The target is a nucleic acid binding OB-fold protein (tRNA/helicase-type) from Desulfurococcales, or possibly one domain of it: MSSKKVLFEGVIVGFESPPGYSDPALFIQGSINNETASFYLLIPREKHNEYMRLGVGQMISGRGVIVSTEPLIIKLIGDEE

The starting binder is an antibody Fv, numbered sequentially along each chain: VH: QVQLVQSGAEVKKPGSSVKVSCKASGYTISGSSLHWVRQAPGQGLEWIGYILKGWGSLEYNQKFKDKATITADESTNTAYMELSSLRSEDTAVYYCARLFHGRDYWGQGTLVTVSS VL: DIQMTQSPSTLSASVGDRVTITCSASSSIKIIHWYQQKPGKAPKLLIYTTNNLESGVPARFSGSGSGTEFTLTISSLQPDDFATYYCHQYSSYPSTFGQGTKVEVK

Backbone model:
Amino acid sequence: MSSKKVLFEGVIVGFESPPGYSDPALFIQGSINNETASFYLLIPREKHNEYMRLGVGQMISGRGVIVSTEPLIIKLIGDEE
Amino acid sequence: QVQLVQSGAEVKKPGSSVKVSCKASGYTISGSSLHWVRQAPGQGLEWIGYILKGWGSLEYNQKFKDKATITADESTNTAYMELSSLRSEDTAVYYCARLFHGRDYWGQGTLVTVSS
Amino acid sequence: DIQMTQSPSTLSASVGDRVTITCSASSSIKIIHWYQQKPGKAPKLLIYTTNNLESGVPARFSGSGSGTEFTLTISSLQPDDFATYYCHQYSSYPSTFGQGTKVEVK
Repeated sequence: MSSKKVLFEGVIVGFESPPGYSDPALFIQGSINNETASFYLLIPREKHNEYMRLGVGQMISGRGVIVSTEPLIIKLIGDEE
Repeated sequence: QVQLVQSGAEVKKPGSSVKVSCKASGYTISGSSLHWVRQAPGQGLEWIGYILKGWGSLEYNQKFKDKATITADESTNTAYMELSSLRSEDTAVYYCARLFHGRDYWGQGTLVTVSS
Repeated sequence: DIQMTQSPSTLSASVGDRVTITCSASSSIKIIHWYQQKPGKAPKLLIYTTNNLESGVPARFSGSGSGTEFTLTISSLQPDDFATYYCHQYSSYPSTFGQGTKVEVK
């Protein structure tokens, strides 16, 4: 269900479109709720300029919603509820 | 399997321009950032810039912003870098690369020689 | 811009030697990457995110460091390891490389 909010952190290892998506996402190696994971992080289009300046190898953390489990895809959300 | 195949070596006169191609296979170039790096003879590596076509994003090293123009053609899955107003110090091997930690992929390099 | 400075610029070594190459950043960064390059070839990623071996890289290679000081170590130099090594940062644009360290036969 899309109600699964998570905390993520990790290193940006690249930019890559997930299967079935045309837009690039960040690919992260790190953790979701303190469990080791590799995942795609979808960035909302209005935030692309903010996130495009992040380099491969930079650390990132935040909140997201699980939108797929195979492959693991997280959609970035803000701090509001 | 990801591969990046670049166009062949070029010999150019000062003041001319050159366009180096980088054809990708095994992935869609609009979905990943693609970087350009140069290496002058006997010298180290210099990052030129990248394109992330799917976000409409470009970033250049300030040193090269008036020298290089990076583009991509999604229909042929090919990235390009054009160097303008060539001078002898632009002589170098130019690499394209998909920098993805755990699975970097580099083109074979394109030697551009600028001589009168 | 973050300047990456490698030491030494050239290192003469014999097979079996322990080799240490250092990379200093002009300001604090969290991670760096190490590349190996042989003449006429594209760079090859050895170590990413400071201390992770790329697939297929022998265990004699290791990396460490934080802040402004990072090291690449080859525990027992092999004939295949004579090459030039570069450190590289992607965390701040422009992305920058160290000037290189040539490891050559003594």

The site spans a target strand carrying V13, F15 and E16, loops around P24 and V56, and a helix running from H48 to R53. At the start, heavy-chain W55 lies among target F15, P24, I43, H48, Y51 and M52, while heavy-chain R98 and E59 form salt bridges with target E16 and R53. The light chain covers target G55 to M59. All structures and binding effects here come from computation, not measurement.

## Design 1: CDR-H2 and CDR-L3

With heavy-chain Y50L/light-chain Y90R, the predicted bond with the target is stronger than in the starting design. Heavy-chain L50 packs against target M52, which the tyrosine only grazed. Light-chain R90 keeps the contact with target V56 and adds a hydrogen bond between their backbones, although heavy-chain H101 loses its backbone bond to target V13. Either edit could account for the gain, and both carry forward.

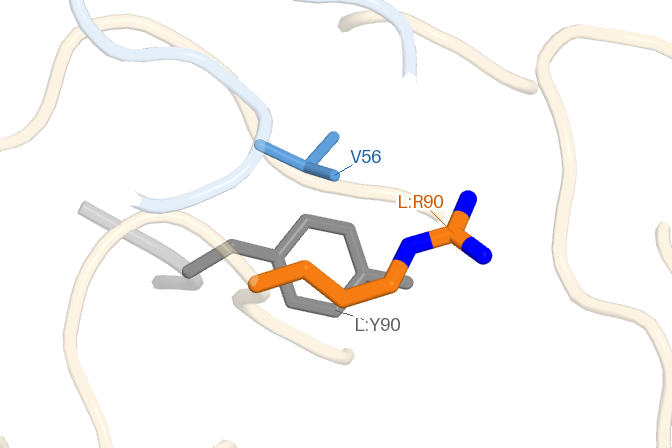
Light-chain Y90R beside target V56, with the old side chain in gray, the new one in orange and the target in blue. These views use one predicted model apiece and draw its polar contacts as dashes; the text follows the consensus of the predictions, so the two can differ.

## Design 2: CDR-H2 and CDR-H3

Heavy-chain W55M/F100Y is predicted to lower affinity sharply, and the model cannot place the variant reliably. W55 had filled its largely hydrophobic pocket and hydrogen-bonded to target H48 and the P24 backbone, while F100 lay against target G14 to E16 and F27. Methionine lacks tryptophan's broad ring and NH donor, a plausible cost, but the added tyrosine hydroxyl could also matter.

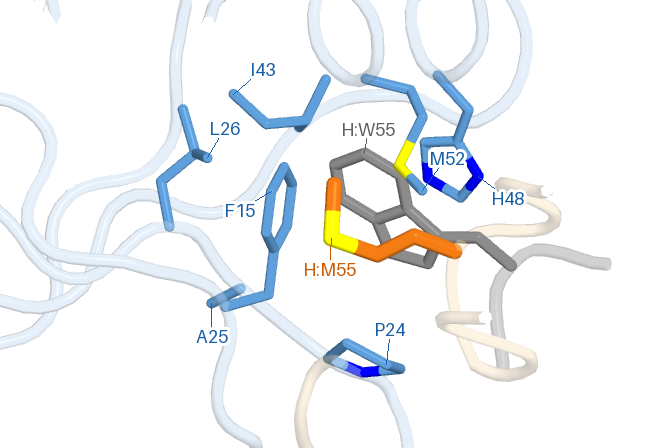
Heavy-chain W55M laid onto the earlier design's pose, among target F15, P24, I43, H48 and M52.

## Design 3: CDR-H1 and CDR-L3

Set against the best design so far, heavy-chain S33A/light-chain Y93A shows far inferior modelled binding. Heavy-chain A33 sits closer to target F15 than the serine did, but light-chain A93 gives up the tyrosine's packing on target R53. Hydrogen bonds from heavy-chain G31 to target S17 and W55 to target H48 also go. Removing the ring may be the larger cost, though neither edit is tested alone.

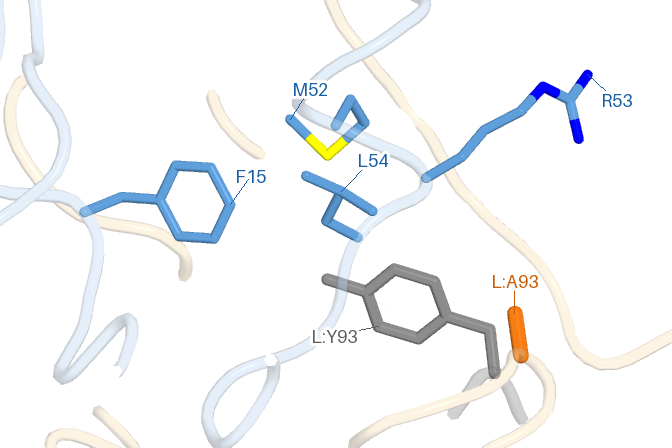
Light-chain Y93A near target M52, R53 and L54.

## Design 4: CDR-H2

The computed affinity of heavy-chain L52M comes out far behind the best design so far. Methionine touches the same target residues as leucine, F15, P24 and M52, and the visible loss is the hydrogen bond from heavy-chain W55 to target H48. Leucine's branched shape may support the tryptophan better, but the contacts hardly explain so large a drop.

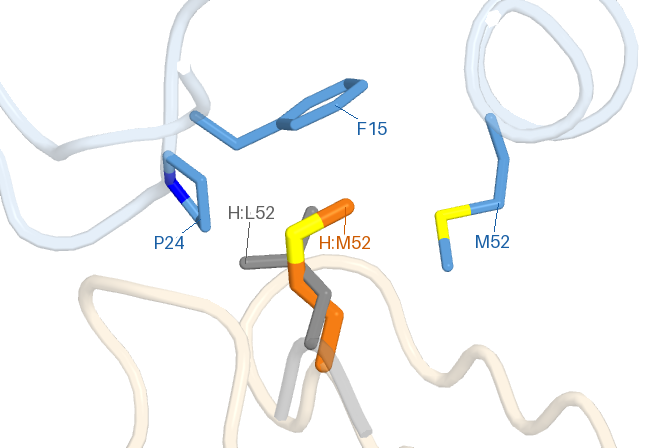
Heavy-chain L52M with target F15, P24 and M52.

## Design 5: CDR-H2

Heavy-chain L52F/S57Q is expected to hold the target much more weakly than the best design so far. No dependable pose emerges, so the new contacts are unknown. Both original residues packed against target M52 and both replacements are larger, which suggests crowding by one or both.

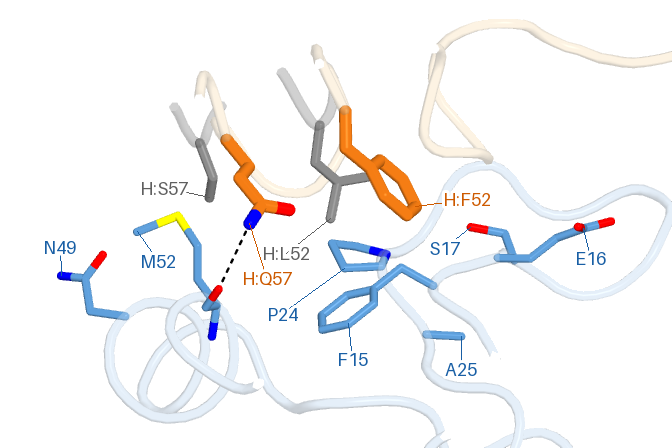
Heavy-chain L52F/S57Q near target F15, P24, N49 and M52.

## Design 6: CDR-H3

Heavy-chain F100I is predicted to enhance affinity. Phenylalanine touched target G14, F15, E16 and F27, whereas isoleucine packs only against E16. Around it, heavy-chain H101 gains hydrogen bonds to target E16, and heavy-chain S33 pairs backbones with target F15, while the heavy-chain R98 salt bridge disappears. A compact, nonpolar side chain may let the loops settle better against this strand. The edit carries forward.

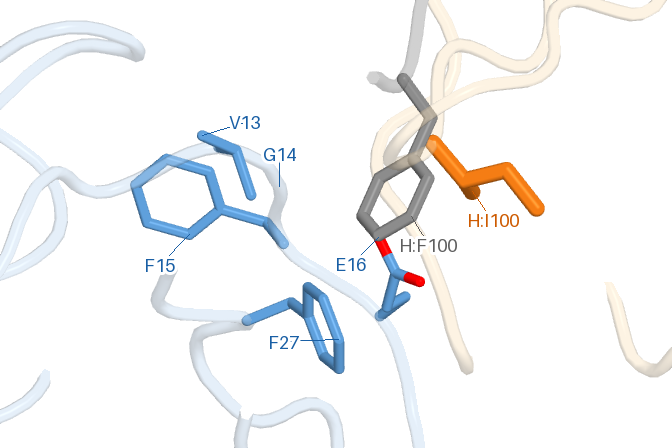
Heavy-chain F100I beside target G14, F15, E16 and F27.

## Design 7: CDR-H3

Compared with the new best design, heavy-chain I100N has inferior predicted binding. Asparagine hydrogen-bonds to target E16 where isoleucine packed, and the heavy-chain R98 salt bridge returns. However, the heavy-chain S33 and H101 bonds that arrived with isoleucine vanish. Small size alone is apparently not enough, and a polar partner for the glutamate does not make up the difference.

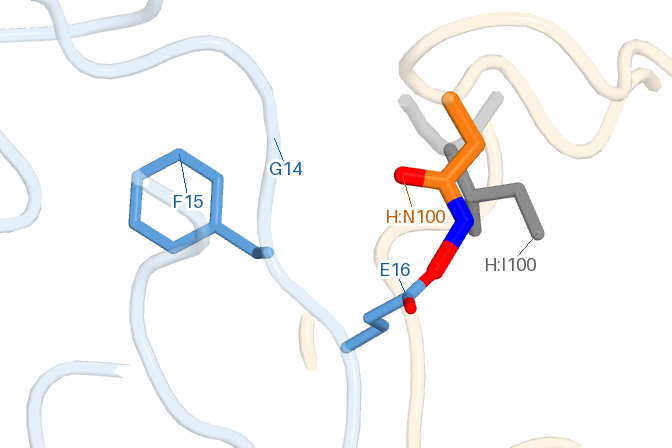
Heavy-chain I100N next to target G14, F15 and E16.

## Design 8: CDR-H2

The modelled affinity of heavy-chain K53H comes out about even with the best design so far. Neither lysine nor histidine makes lasting contact with the target, which probably explains the indifference. K53 stays.

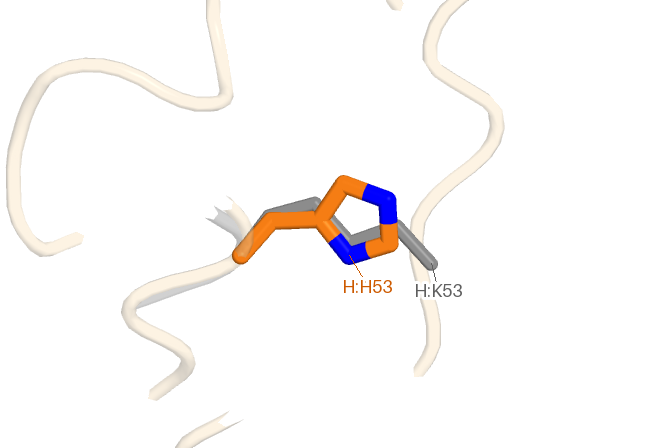
Heavy-chain K53H, with no target residue close enough to draw.

## Design 9: CDR-H2

In the heavy-chain L52N variant, the predicted hold on the target is much weaker than in the best design so far. Asparagine trades leucine's packing on target F15, P24 and M52 for a hydrogen bond to the F15 backbone. Heavy-chain W55 swaps its bonds to target P24 and H48 for one to the A25 backbone, and heavy-chain L50 loses target M52. Together with L52M, this suggests that both leucine's shape and its hydrophobicity matter.

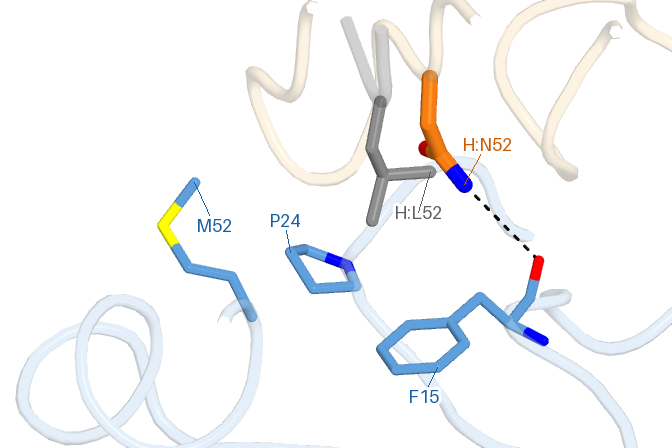
Heavy-chain L52N with target F15, P24 and M52.

## Design 10: CDR-L2

Light-chain T49D is computed to be strongly affinity-lowering. Threonine packed against target V13, while aspartate only brushes V13 and Q29. Heavy-chain S33 also loses its backbone bond with target F15, and heavy-chain H101 loosens its contact with target E16. A carboxylate is probably a poor substitute for threonine's methyl group beside a valine.

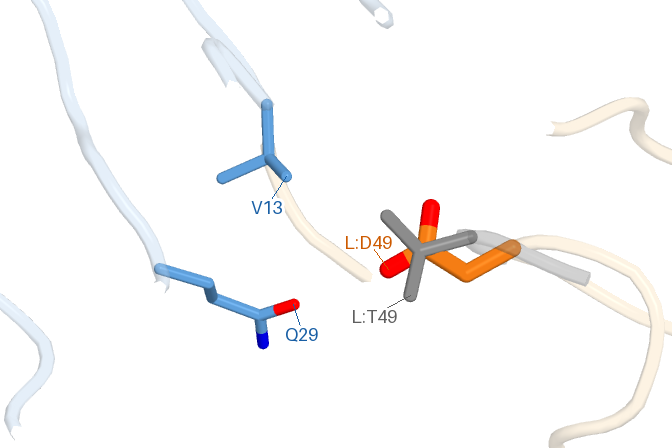
Light-chain T49D near target V13 and Q29.

## Design 11: CDR-H2 and CDR-H3

Heavy-chain L50P/I100Q, set against the best design so far, is far inferior in predicted binding. Its pose is too uncertain to read contacts from. The edits replace side chains that packed on target M52 and E16. Proline could distort the antibody backbone, and glutamine is polar like the earlier asparagine, but their effects cannot be separated.

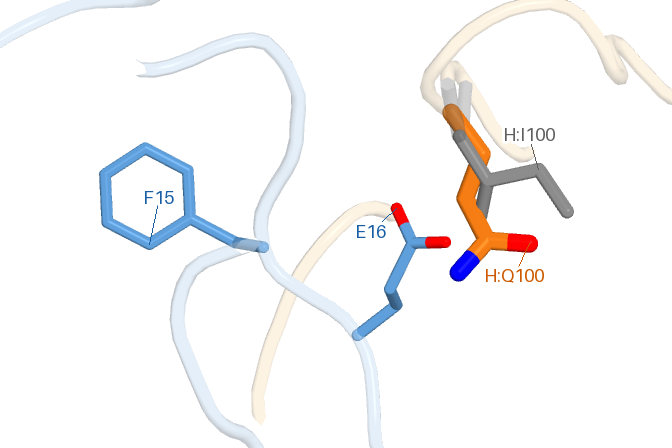
Heavy-chain I100Q laid onto the earlier design's pose, beside target F15 and E16.

## Design 12: CDR-H1 and CDR-L1

The expected affinity of heavy-chain G31H/light-chain I31N falls behind the best design so far. Histidine keeps glycine's backbone bond with target S17 and adds packing on S17 and S22. Asparagine replaces isoleucine's packing on target V56 and G57 with a hydrogen bond to the G57 backbone. Light-chain K30 and Y93 lose target M59 and M52, respectively, while heavy-chain E59 regains its salt bridge to target R53. The lost light-chain packing may outweigh the gains, though either edit could be responsible.

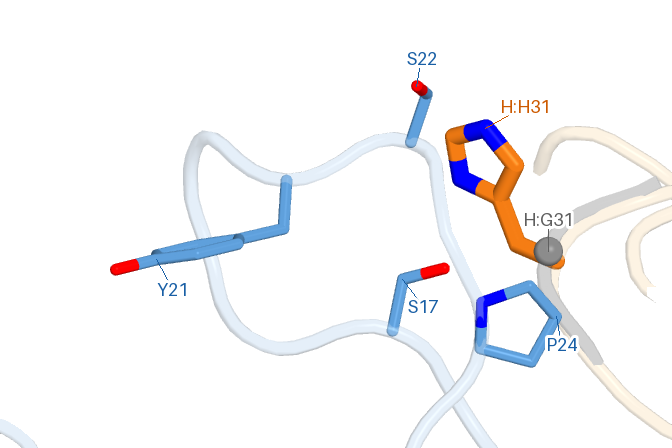
Heavy-chain G31H near target S17, Y21, S22 and P24.

## Design 13: CDR-L1

Light-chain K30R is modelled to bind more tightly than the best design so far. Lysine packed against target M59. Arginine keeps that contact, packs on target G57 and hydrogen-bonds to its backbone, probably helped by its longer reach and flat guanidinium group. The heavy-chain S33 and H101 contacts lost in design 10 go here too, so they seem dispensable. The edit carries forward.

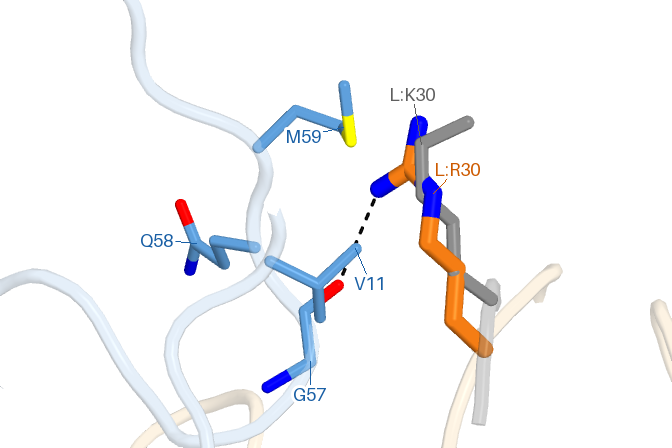
Light-chain K30R beside target G57, Q58 and M59.

## Design 14: CDR-H2

Heavy-chain E59L is predicted to cut affinity substantially. Glutamate by now only skims target M52 and R53, and leucine does the same. Heavy-chain L50 and L52 both lose their packing on target M52, despite new heavy-chain bonds to the target V13 and F15 backbone. The effect may be indirect, or reflect the loss of negative charge near target R53.

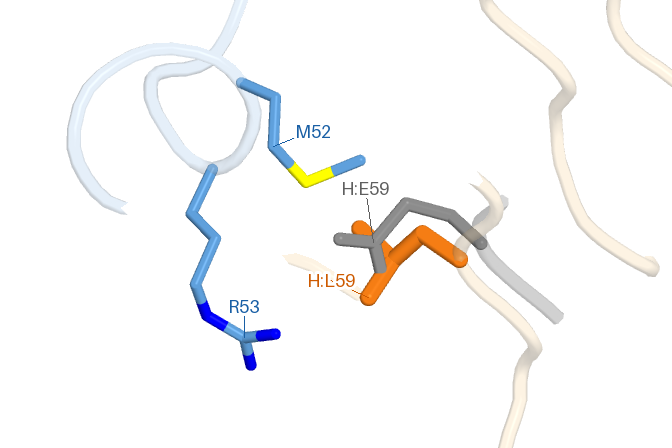
Heavy-chain E59L near target M52 and R53.

## Design 15: CDR-H2 and CDR-L1

Next to the best design so far, heavy-chain W55F/light-chain R30Y has far poorer computed binding. Phenylalanine keeps target P24, H48 and M52 and picks up L26, but loses F15, I43, Y51 and the hydrogen bond to the P24 backbone. Tyrosine packs on target G57 and M59 without arginine's bond to G57. Each edit sheds a hydrogen bond, so both may contribute.

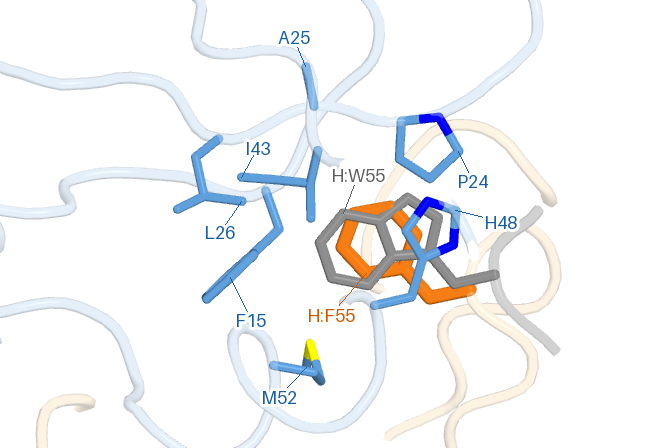
Heavy-chain W55F among target F15, P24, L26, I43, H48 and M52.

## Design 16: CDR-H2

The predicted affinity of heavy-chain E59D comes out far behind the best design so far. The shorter aspartate loses even glutamate's slight contact with target M52 and R53. Elsewhere, light-chain R30 lets go of target G57, and heavy-chain H101 loses its bond to target E16. Since aspartate keeps the charge, glutamate may matter for reach and charge together, though its faint contacts leave the size of the drop unexplained.

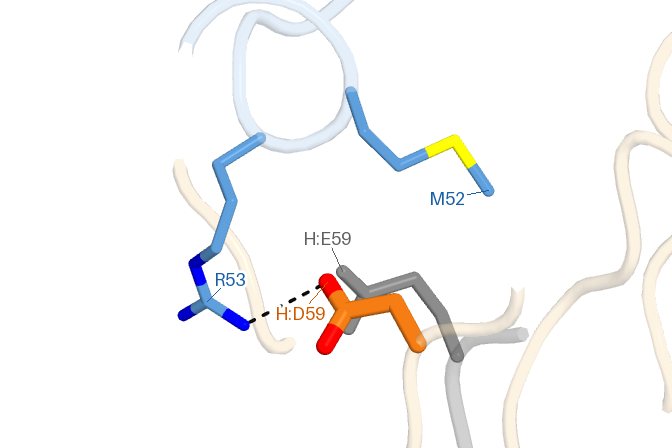
Heavy-chain E59D near target M52 and R53.

## What the target wants

The best design overall is design 13, which combines heavy-chain Y50L/F100I with light-chain K30R/Y90R. It has a confidently modelled interface and is predicted to bind far better than the start.

Its sequence is: VH: QVQLVQSGAEVKKPGSSVKVSCKASGYTISGSSLHWVRQAPGQGLEWIGLILKGWGSLEYNQKFKDKATITADESTNTAYMELSSLRSEDTAVYYCARLIHGRDYWGQGTLVTVSS VL: DIQMTQSPSTLSASVGDRVTITCSASSSIRIIHWYQQKPGKAPKLLIYTTNNLESGVPARFSGSGSGTEFTLTISSLQPDDFATYYCHQRSSYPSTFGQGTKVEVK

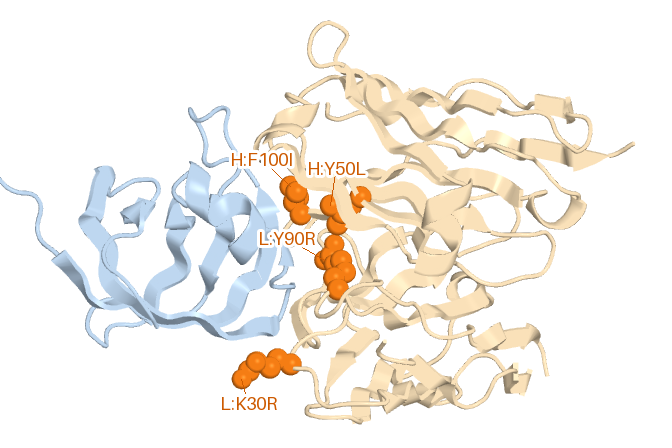
The final complex, with the target in pale blue, the binder in pale orange and side chains that differ from the start as orange spheres.

On the heavy chain, the predictions favor a hydrophobic cluster around target F15, P24 and M52. Tryptophan at 55 fills the pocket and bonds to the target backbone, with leucines at 50 and 52 alongside. The case for L52 rests on single edits, while W55 and L50 were changed only in combination. Position 100 does best with compact, nonpolar isoleucine against target E16, and position 59 prefers glutamate despite its slight contact.

On the light chain, they favor arginine at 30, reaching the target G57 backbone, and threonine at 49 against target V13. Paired edits give more tentative support to I31 and R90 around target V56, and to Y93 against target R53.

The predictions argue against swapping snug nonpolar contacts for polar ones, putting aspartate beside target V13, and assuming that leucine to methionine or glutamate to aspartate is harmless. An added hydrogen bond or salt bridge is not enough in itself: here, variants that gain one at the expense of packing tend to lose predicted affinity.